User: The target is a bacterial protein with a polymerase beta nucleotidyltransferase domain: MKDLISFFRRRRKIAAVYLFGSTATGRDHRGSDLDLAIVSKKRLSESERLALETELSSLLQRDVDLIVFGQATPLLQHQILKYGRLICENDPEERIRQEVQARTEYLDTRYLFREIPG

The starting binder is an antibody Fv: VH: EVQLVESGGGVVQPGRSLRLSCAASGFPFVSYRMHWVRQAPGRGLEWVAVIRKVVTKTHYVDSVKGRFTISRDNSKNTLYLQMNSLRAEDTAVYFCASYRKPFFELTDYWGQGTLVTVSS VL: DIQMTQSPSSLSASVGDRVTITCRASQSIGNDLNWYQQKPGKAPNLLIFAASGLESGVPSRFSGSGSGTEFTLTISSLQPEDFAAYYCLQDYRYPWTFGQGTRLEIK

Structure prediction before any mutation:
Amino acid sequence: MKDLISFFRRRRKIAAVYLFGSTATGRDHRGSDLDLAIVSKKRLSESERLALETELSSLLQRDVDLIVFGQATPLLQHQILKYGRLICENDPEERIRQEVQARTEYLDTRYLFREIPG
Amino acid sequence: EVQLVESGGGVVQPGRSLRLSCAASGFPFVSYRMHWVRQAPGRGLEWVAVIRKVVTKTHYVDSVKGRFTISRDNSKNTLYLQMNSLRAEDTAVYFCASYRKPFFELTDYWGQGTLVTVSS
Amino acid sequence: DIQMTQSPSSLSASVGDRVTITCRASQSIGNDLNWYQQKPGKAPNLLIFAASGLESGVPSRFSGSGSGTEFTLTISSLQPEDFAAYYCLQDYRYPWTFGQGTRLEIK
């Protein structure tokens, strides 16, 4: 946890980080992955996302599944906001801006999605 | 466009070794945990092993522990299963598979399998 | 290890029938239960994830329910393409374990 937070605090492009999935809800067990959503000020390419995910997995010696919040579907953004836990916040204004955008987009399109079980 | 292609199956005598390969394409292999699943002729599915994204982290079904080794080469997008001290009960079609957490992709990817027959 | 007991082992049914297959876990696995369909000579296909989530592209006649130790796959009105083998899989803890399977045959 401390290594994870330190890693992200040094990265000014990352406005915030959410922990979600089974680890965030207290349902984790030995060997569970870490599900992370990053709020990035700039768009990440798929190769950039994979590189960051791989670096984090190596640093923590646990499998990390990394989502770029602003690039995720409205349904996944909704699940992250509903069930996730904010663990690092470098830029509250940017985080809030993306949260408001995500909530608005979810309300506009929710009838097309099934909720993802968490 | 996603493909998992197993190879290296064949007929071998008990006590011998065999190495299976699974060539992956069409998805970011490094981001997936990879599994081997087997199915004896006319029988059900049995999970065999996993290798995680952290490549030193592996798990096995008890019946193969100490005999089988799962490994991966991310630079070649290839999964391996080294099978030593083979027994008749290891006779099966061996599938490689990738699983993704529901939040990222909703479907698995599976190969079509390679047959391993262990008999005298 | 978590044992998965699937019933029935085989089932004969007609097109249009409602079919229920059950799977019981030897300990609680929450909702970490998946259902697969397998046709002869083919790899398995995922139908249901997380006990009740319908995989993309799977017909709505398939549904899953249950949590903890008891789980059910239901096919509300069988179609000719539904005659296959069905397996539950727990992904709660390694080693992952399948149920022994249910062979669904046309009557």
């Amino acid at each position: 946890m401390k290594d994870l937070i330190s890693f992200f605090r040094r990265r000014r492009k990352i406005a915030a980080v959410y922990l979600f999935g089974s680890t965030a809800t207290g349902r984790d067990h030995r060997g569970s992955d870490l599900d992370l959503a990053i709020v990035s000020k700039k768009r990440l390419s798929e190769s950039e996302r994979l590189a960051l995910e791989t670096e984090l997995s190596s640093l923590l010696q646990r499998d990390v599944d990394l989502i770029v919040f602003g690039q995720a579907t409205p349904l996944l953004q909704h699940q992250i906001l509903k069930y996730g836990r904010l663990i690092c916040e470098n830029d509250p204004e940017e985080r809030i801006r993306q949260e408001v955008q995500a909530r608005t987009e979810y309300l506009d399109t929710r009838y097309l999605f099934r909720e993802i079980p968490g | 466009e996603v493909q998992l292609v197993e190879s290296g199956g064949g007929v071998v005598q008990p006590g011998r070794s065999l190495r299976l390969s699974c060539a992956a394409s069409g998805f970011p292999f490094v981001s997936y945990r990879m599994h081997w699943v087997r199915q004896a002729p006319g029988r059900g599915l049995e999970w065999v092993a996993v290798i995680r994204k952290v490549v030193t982290k592996t798990h096995y079904v008890d019946s193969v522990k100490g005999r089988f080794t799962i490994s991966r080469d991310n630079s070649k997008n290839t999964l391996y299963l080294q099978m030593n001290s083979l027994r008749a009960e290891d006779t099966a079609v061996y599938f490689c598979a990738s699983y993704r957490k529901p939040f990222f992709e909703l479907t698995d990817y599976w190969g079509q399998g390679t047959l391993v027959t262990v008999s005298s | 290890d978590i044992q998965m007991t699937q019933s029935p082992s085989s089932l004969s049914a007609s097109v249009g029938d409602r079919v229920t297959i059950t799977c019981r876990a030897s300990q609680s696995i929450g909702n970490d239960l998946n259902w697969y369909q397998q046709k002869p000579g083919k790899a398995p296909n995922l139908l249901i994830f997380a006990a009740s989530g319908l995989e993309s592209g799977v017909p709505s006649r398939f549904s899953g329910s249950g949590s903890g130790t008891e789980f059910t796959l239901t096919i509300s009105s069988l179609q000719p393409e539904d005659f296959a083998a069905y397996y539950c899989l727990q992904d709660y803890r390694y080693p992952w374990t399948f149920g022994q399977g249910t062979r669904l045959e046309i009557k």

What is the site like?

Model: Its center is acidic. Numbering each chain sequentially, heavy-chain Arg33, Lys53 and Lys101 pair with target Asp33, Glu53, Asp65 and Asp35. Nearby, target Leu50 and Ile67 offer nonpolar surface, and the light chain reaches target His29. Every structure and outcome here is computed, and none is measured in a lab.

User: Each step is compared with the template, the best design so far. What do heavy-chain Val30Thr and Lys57Glu do?

Model: They are predicted to impair binding severely, leaving no reliable pose. Val30 only grazes target Thr54, and Lys57 target Gln61, so those contacts explain little. Reversing a charge near an acidic site may contribute.

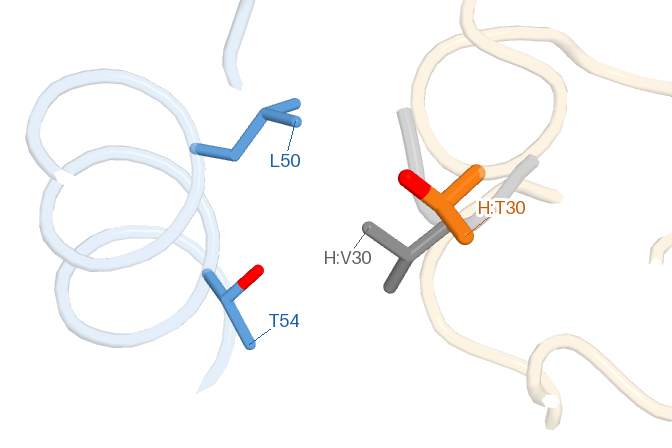
Heavy-chain Val30Thr beside target Leu50 and Thr54, with the old side chain gray, the new one orange and target residues blue. Dashes in these pictures mark polar contacts in a single prediction; some don't hold up in repeat predictions, and the text doesn't count them.

User: What about heavy-chain Val54Pro with light-chain Asn31Ile and Tyr92Asp?

Model: That is a large predicted loss, without a dependable pose. Val54 rests against target Ser57, Gln61 and Arg62, and its backbone hydrogen-bonds to target Asp63. Proline lacks an amide hydrogen and could disrupt that bond. But the Tyr92 ring on target His29 also goes, so blame is unclear. Asn31 only brushes target Pro117.

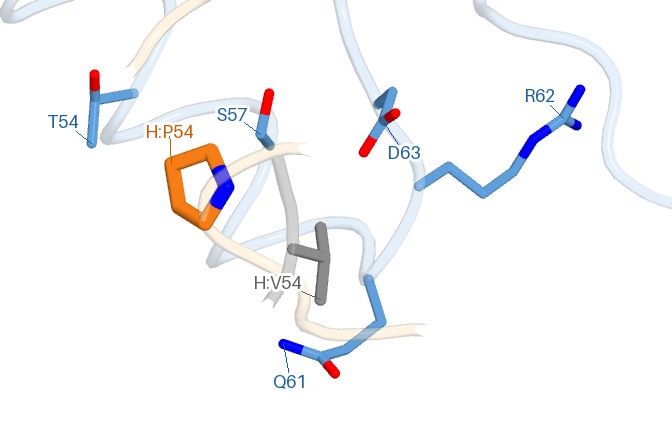
Heavy-chain Val54Pro, laid onto the template's pose, near target Ser57, Gln61, Arg62 and Asp63.

User: And heavy-chain Ser31Thr with light-chain Tyr92Asp?

Model: The pair is predicted to weaken binding, and its placement is uncertain. Ser31 hydrogen-bonds to target Glu53; threonine keeps the hydroxyl but adds a methyl that may crowd it. Aspartate, meanwhile, cannot cover target His29 as tyrosine does. Either could matter.

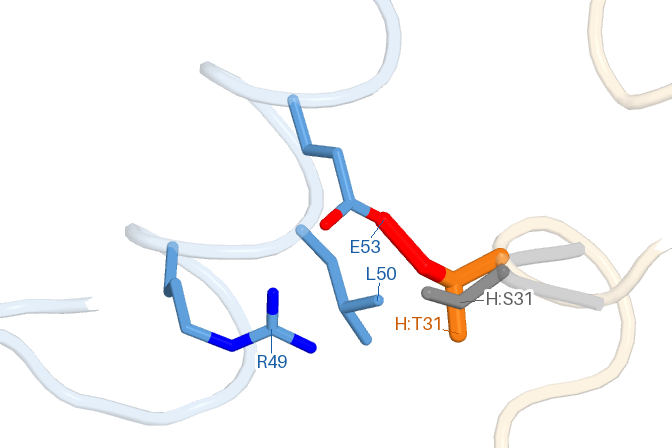
Heavy-chain Ser31Thr near target Arg49, Leu50 and Glu53.

User: Next is heavy-chain Lys53Glu with light-chain Gly53Glu and Tyr92Ala.

Model: These are predicted to be very harmful, and no convincing pose emerges. Lys53 forms salt bridges with target Glu53 and Asp65 and hydrogen-bonds to the backbone of target Val64, so glutamate there would probably be repelled. Alanine also removes the ring on target His29, while Gly53 has no steady contact to lose.

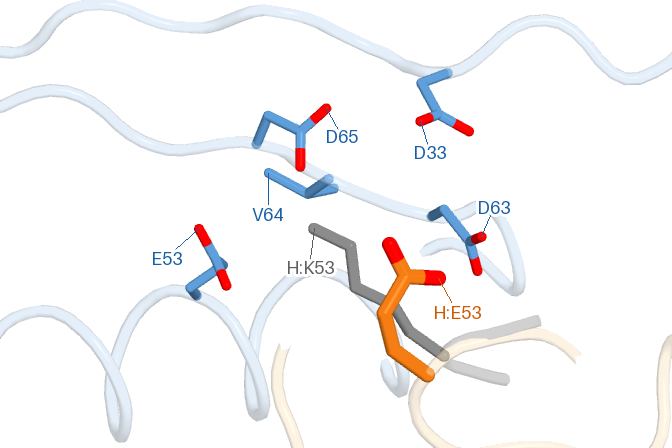
Heavy-chain Lys53Glu, laid onto the template's pose, among target Asp33, Glu53, Asp63, Val64 and Asp65.

User: How do heavy-chain Lys53Arg and Lys57Asn fare?

Model: They are predicted to weaken binding sharply, with no trustworthy pose. Arginine keeps the charge, but its broad tip may fit less well between target Glu53 and Asp65. Asparagine removes a positive charge near target Gln61, and the two effects cannot be separated.

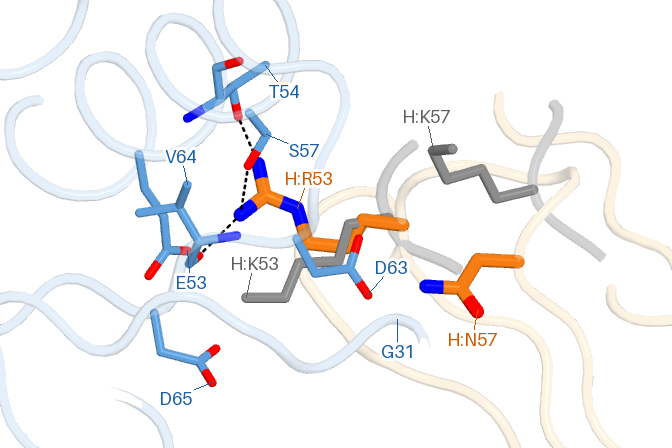
Heavy-chain Lys53Arg and Lys57Asn with target Gly31, Glu53, Asp63, Val64 and Asp65.

User: What happens with heavy-chain Ser31Lys and Phe103Val plus light-chain Ser56Ala?

Model: A large predicted loss follows, and the pose becomes unreliable. Lysine replaces the small hydroxyl that bonds to target Glu53, and might clash with the charge of nearby target Arg49. Valine has less reach than Phe103, which lies against target Ile116. Ser56 makes no lasting contact.

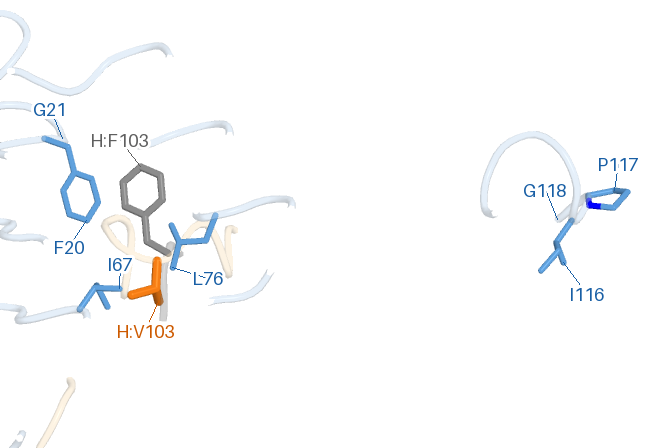
Heavy-chain Phe103Val near target Phe20, Ile67, Leu76 and Ile116.

User: What about heavy-chain Val55Pro with light-chain Glu55Gln?

Model: They are predicted to improve binding, and this becomes the template. Neither position holds a target contact before or after, yet the pose shifts. Heavy-chain Arg100 gains a salt bridge to target Glu53, and Phe103 settles against target Asp35 and Ile67. Heavy-chain Lys101 loses its contacts with target Asp33 and Asp35, and Arg52 trades packing on target Asp63 for salt bridges to Asp33 and Asp63. The effect looks indirect: proline may stiffen its loop, and glutamine removes a negative charge.

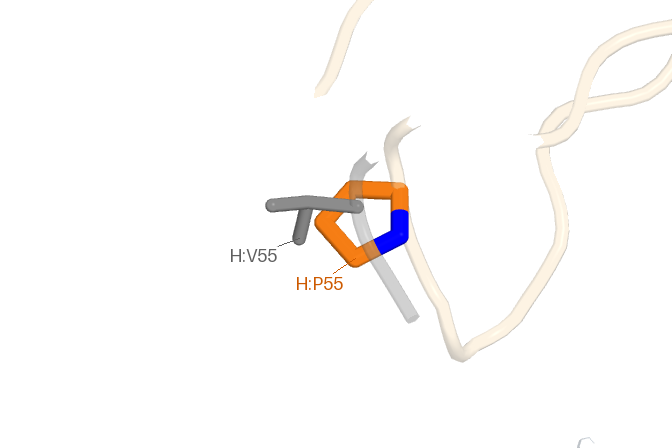
Heavy-chain Val55Pro, with no target residue close enough to be drawn.

User: On that template, what do heavy-chain Arg52Tyr and light-chain Arg93Gly do?

Model: Together they are predicted to be harmful. Tyr52 gives up the salt bridges to target Asp33 and Asp63 and lies against target Gly31 and Asp63 instead. Gly93 removes an apparently unfavorable approach to target Arg27, but may loosen its loop. Neither swap is isolated.

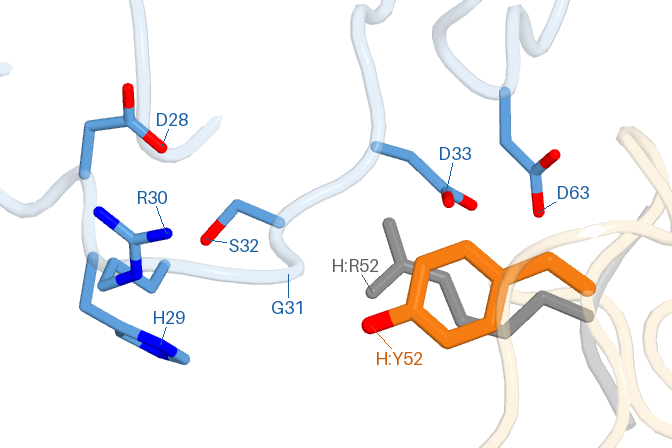
Heavy-chain Arg52Tyr beside target Gly31, Ser32, Asp33 and Asp63.

User: And heavy-chain Arg52Tyr with Lys57Asn and Thr107Ser?

Model: This set is predicted to impair binding greatly. Tyr52 again replaces salt bridges with packing, and hydrogen-bonds to the backbone of target Gly31. Asn57 skims that glycine instead of target Gln61 and Arg62, while position 107 stays out of contact. The pose moves, and heavy-chain Phe103 loses target Asp35, Ile67 and Ile80, which may account for much of the cost.

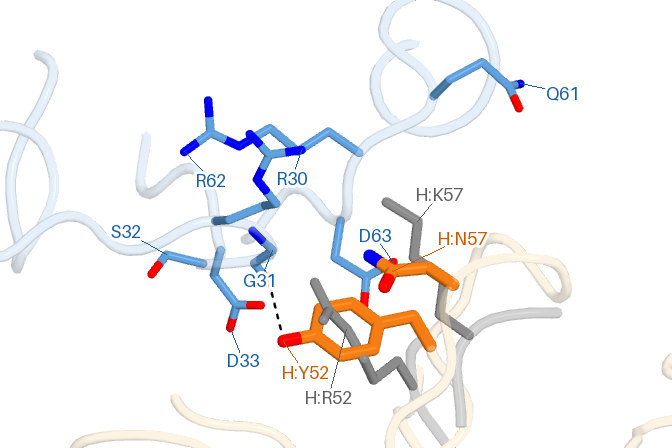
Heavy-chain Arg52Tyr and Lys57Asn near target Gly31, Asp33, Gln61, Arg62 and Asp63.

User: Next come heavy-chain Pro28Lys and Lys53Trp with light-chain Tyr94Ser.

Model: They bring a large predicted loss and no credible pose. Tryptophan is bulky and cannot replace the Lys53 salt bridges to target Glu53 and Asp65. Lysine at 28 puts a charge where proline meets nonpolar target Leu50. Tyr94 has no steady contact, making the heavy-chain swaps the likelier causes.

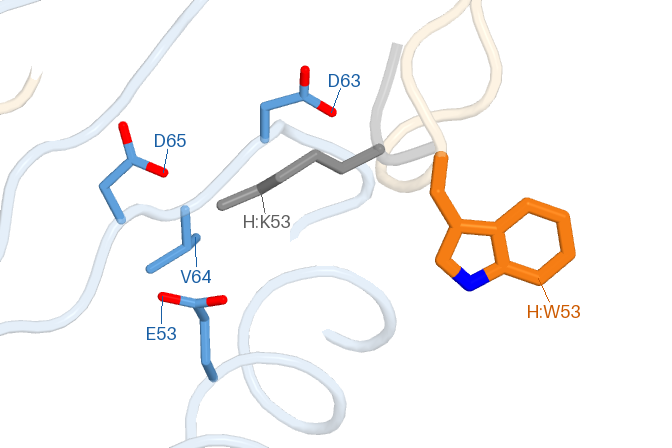
Heavy-chain Lys53Trp, laid onto the template's pose, near target Glu53, Asp63, Val64 and Asp65.

User: What of heavy-chain Ser31Lys and Glu105Gln with light-chain Asp91Thr?

Model: They are predicted to be very harmful, with no settled pose. Glu105 only skirts the target around Leu76, and Asp91 makes no stable contact. Ser31 is again the one with a hydrogen bond to lose, so I suspect that a small polar residue suits target Glu53 here.

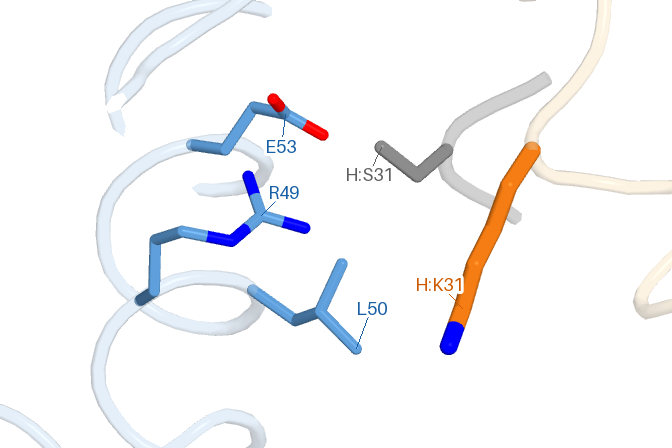
Heavy-chain Ser31Lys near target Arg49, Leu50 and Glu53.

User: How about heavy-chain Arg33Gly and Arg100Tyr?

Model: These are predicted to weaken binding drastically, and no pose is dependable. Arg33 bridges target Asp33 and Asp63. Arg100, though close to target Arg49, pairs with target Glu53 and bonds to the backbone of target Leu66. Removing both charges probably leaves the acidic patch short of partners.

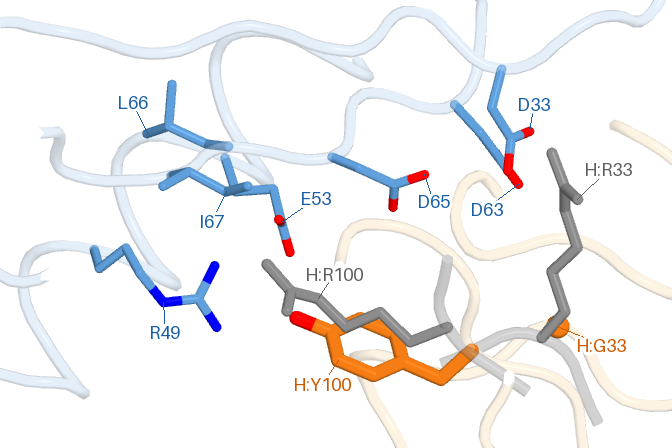
Heavy-chain Arg100Tyr and Arg33Gly with target Asp33, Arg49, Glu53, Asp63 and Leu66.

User: And heavy-chain Pro102Leu with light-chain Asp91Phe and Tyr94Phe?

Model: The result is a predicted loss. Leu102 keeps proline's contact with target Ile67 and adds Asp65, but heavy-chain Phe103 leaves target Asp35 and Ile67 for Gly21 and Gln79. The larger leucine may displace its neighbor. In the light chain, Phe91 stays out of contact and Phe94 just grazes target Gly31.

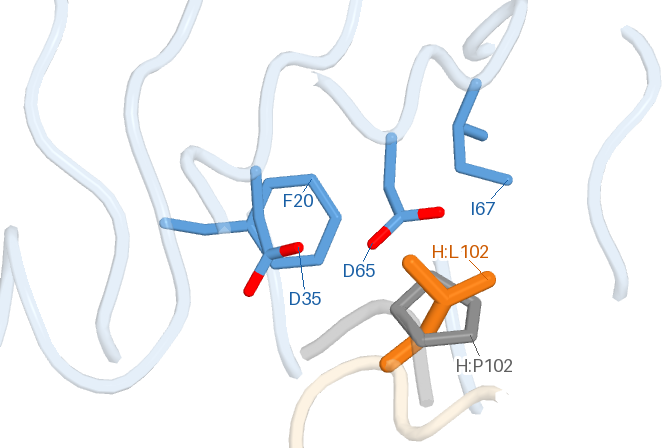
Heavy-chain Pro102Leu near target Phe20, Asp35, Asp65 and Ile67.

User: What do heavy-chain Lys53Arg, Lys57Asn and Phe104Gly do?

Model: They are predicted to impair binding. In a shifted pose, Arg53 keeps lysine's contacts with target Asp63, Val64 and Asp65 but misses Glu53. Asn57 loses the faint contact with target Gln61 and Arg62, and Gly104 gives up packing against target Phe20, Gln79 and Tyr83. Heavy-chain Arg52 and Phe103 gain some packing, apparently too little to compensate.

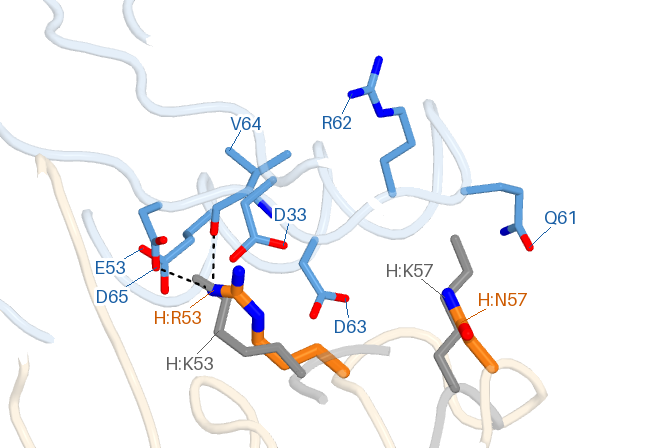
Heavy-chain Lys53Arg and Lys57Asn near target Glu53, Gln61, Arg62, Asp63 and Asp65.

User: What about heavy-chain Lys53Gly with Phe104Tyr?

Model: That is a large predicted loss, with no reliable placement. Glycine removes the side chain that links target Glu53, Val64 and Asp65. Tyrosine keeps a ring for target Phe20, Gln79 and Tyr83 and adds only a hydroxyl, so the missing lysine seems the likelier cause.

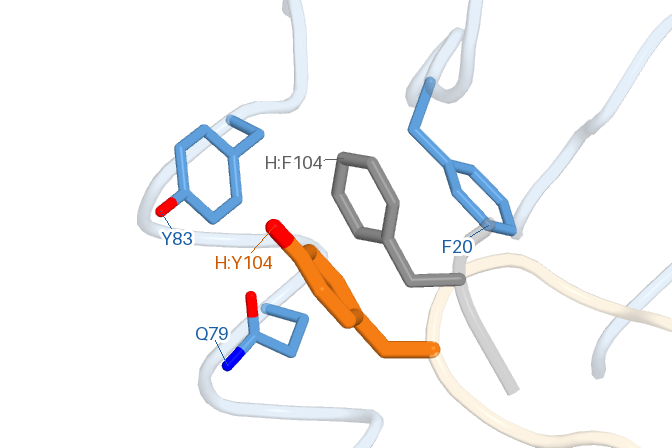
Heavy-chain Phe104Tyr near target Phe20, Gln79 and Tyr83.

User: And heavy-chain Arg52Tyr, Pro102Ala and Phe104Gly?

Model: The combination is predicted to strengthen binding and becomes the template. Tyr52 again exchanges salt bridges for packing on target Gly31 and Asp63. Ala102 touches target Asp65 instead of Ile67, and Gly104 loses the ring's contacts. Heavy-chain Phe103 gains target Asp65 and releases Ile80, so smaller, more flexible neighbors may let it seat better. Arg52Tyr and Phe104Gly both appear in earlier predicted losses, so context seems to matter, and no single swap earns the credit.

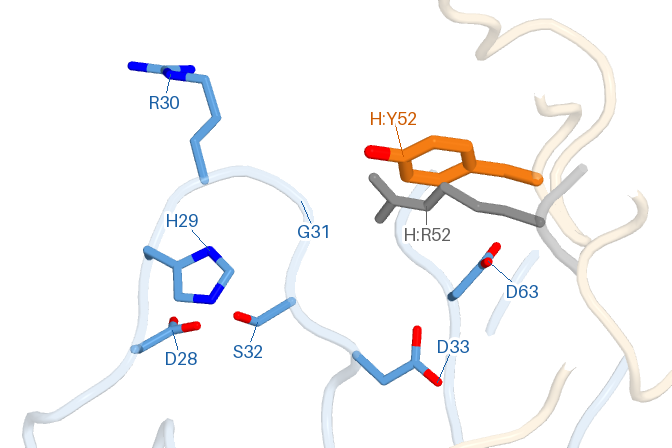
Heavy-chain Arg52Tyr beside target Gly31, Ser32, Asp33 and Asp63.

User: On this template, what do heavy-chain Pro28Val and Val54Tyr do?

Model: They are predicted to be strongly harmful. Val28 still meets target Leu50. Tyr54 keeps the backbone bond to target Asp63 and adds a hydrogen bond to Gln61, but trades target Ser57 and Arg62 for Ser58. Heavy-chain Phe103 gains a backbone bond to target Asp35, yet heavy-chain Ser31 and Arg100 both lose target Glu53. The larger ring may push the binder out of position.

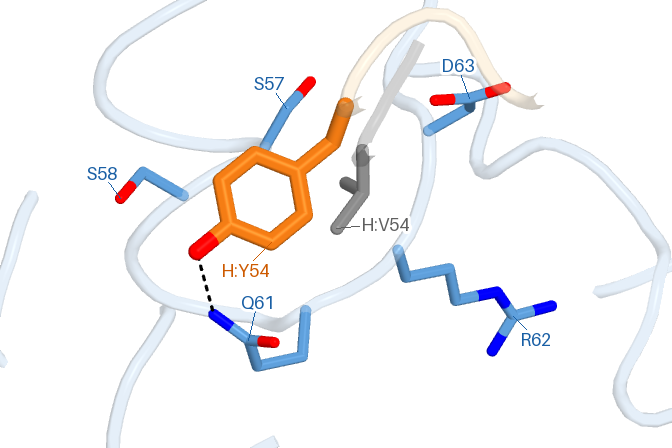
Heavy-chain Val54Tyr near target Ser57, Ser58, Gln61, Arg62 and Asp63.

User: Which design is best overall?

Model: The one carrying heavy-chain Arg52Tyr, Val55Pro, Pro102Ala and Phe104Gly with light-chain Glu55Gln. It is predicted to bind far better than the start, with moderate confidence in the interface.

Its sequence is: VH: EVQLVESGGGVVQPGRSLRLSCAASGFPFVSYRMHWVRQAPGRGLEWVAVIYKVPTKTHYVDSVKGRFTISRDNSKNTLYLQMNSLRAEDTAVYFCASYRKAFGELTDYWGQGTLVTVSS VL: DIQMTQSPSSLSASVGDRVTITCRASQSIGNDLNWYQQKPGKAPNLLIFAASGLQSGVPSRFSGSGSGTEFTLTISSLQPEDFAAYYCLQDYRYPWTFGQGTRLEIK

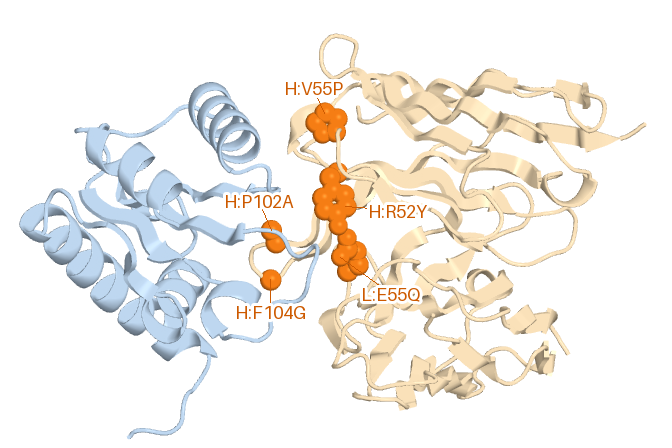
The final complex, with the target pale blue, the binder pale orange and side chains that differ from the start as orange spheres.

User: So what does this target want from a binder?

Model: The predictions favor well-placed positive charges on the acidic patch: heavy-chain Arg33 for target Asp33 and Asp63, Lys53 for target Asp65, and Arg100 for target Glu53 and Asp65. Every design that replaces Lys53 is a predicted loss, even with arginine, though always alongside other swaps.

They also favor an aromatic ring at heavy-chain 103, against target Phe20, Leu66, Ile67 and Leu76, with small neighbors at 102 and 104. Compact heavy-chain residues suit the edges: Pro28 on target Leu50, Ser31 bonding to target Glu53, and Val54 with its backbone bond to target Asp63. Heavy-chain Lys57 reaches the backbone of target Gln61, light-chain Tyr92 covers target His29, and heavy-chain 52 takes arginine or tyrosine depending on context.

Since all swaps come in groups, the cautions are inferences. The predictions argue against acidic residues facing the acidic patch, extra bulk at heavy-chain 31 or 54, and changes that pull Phe103 off target Ile67 or strip target Glu53 of its partners.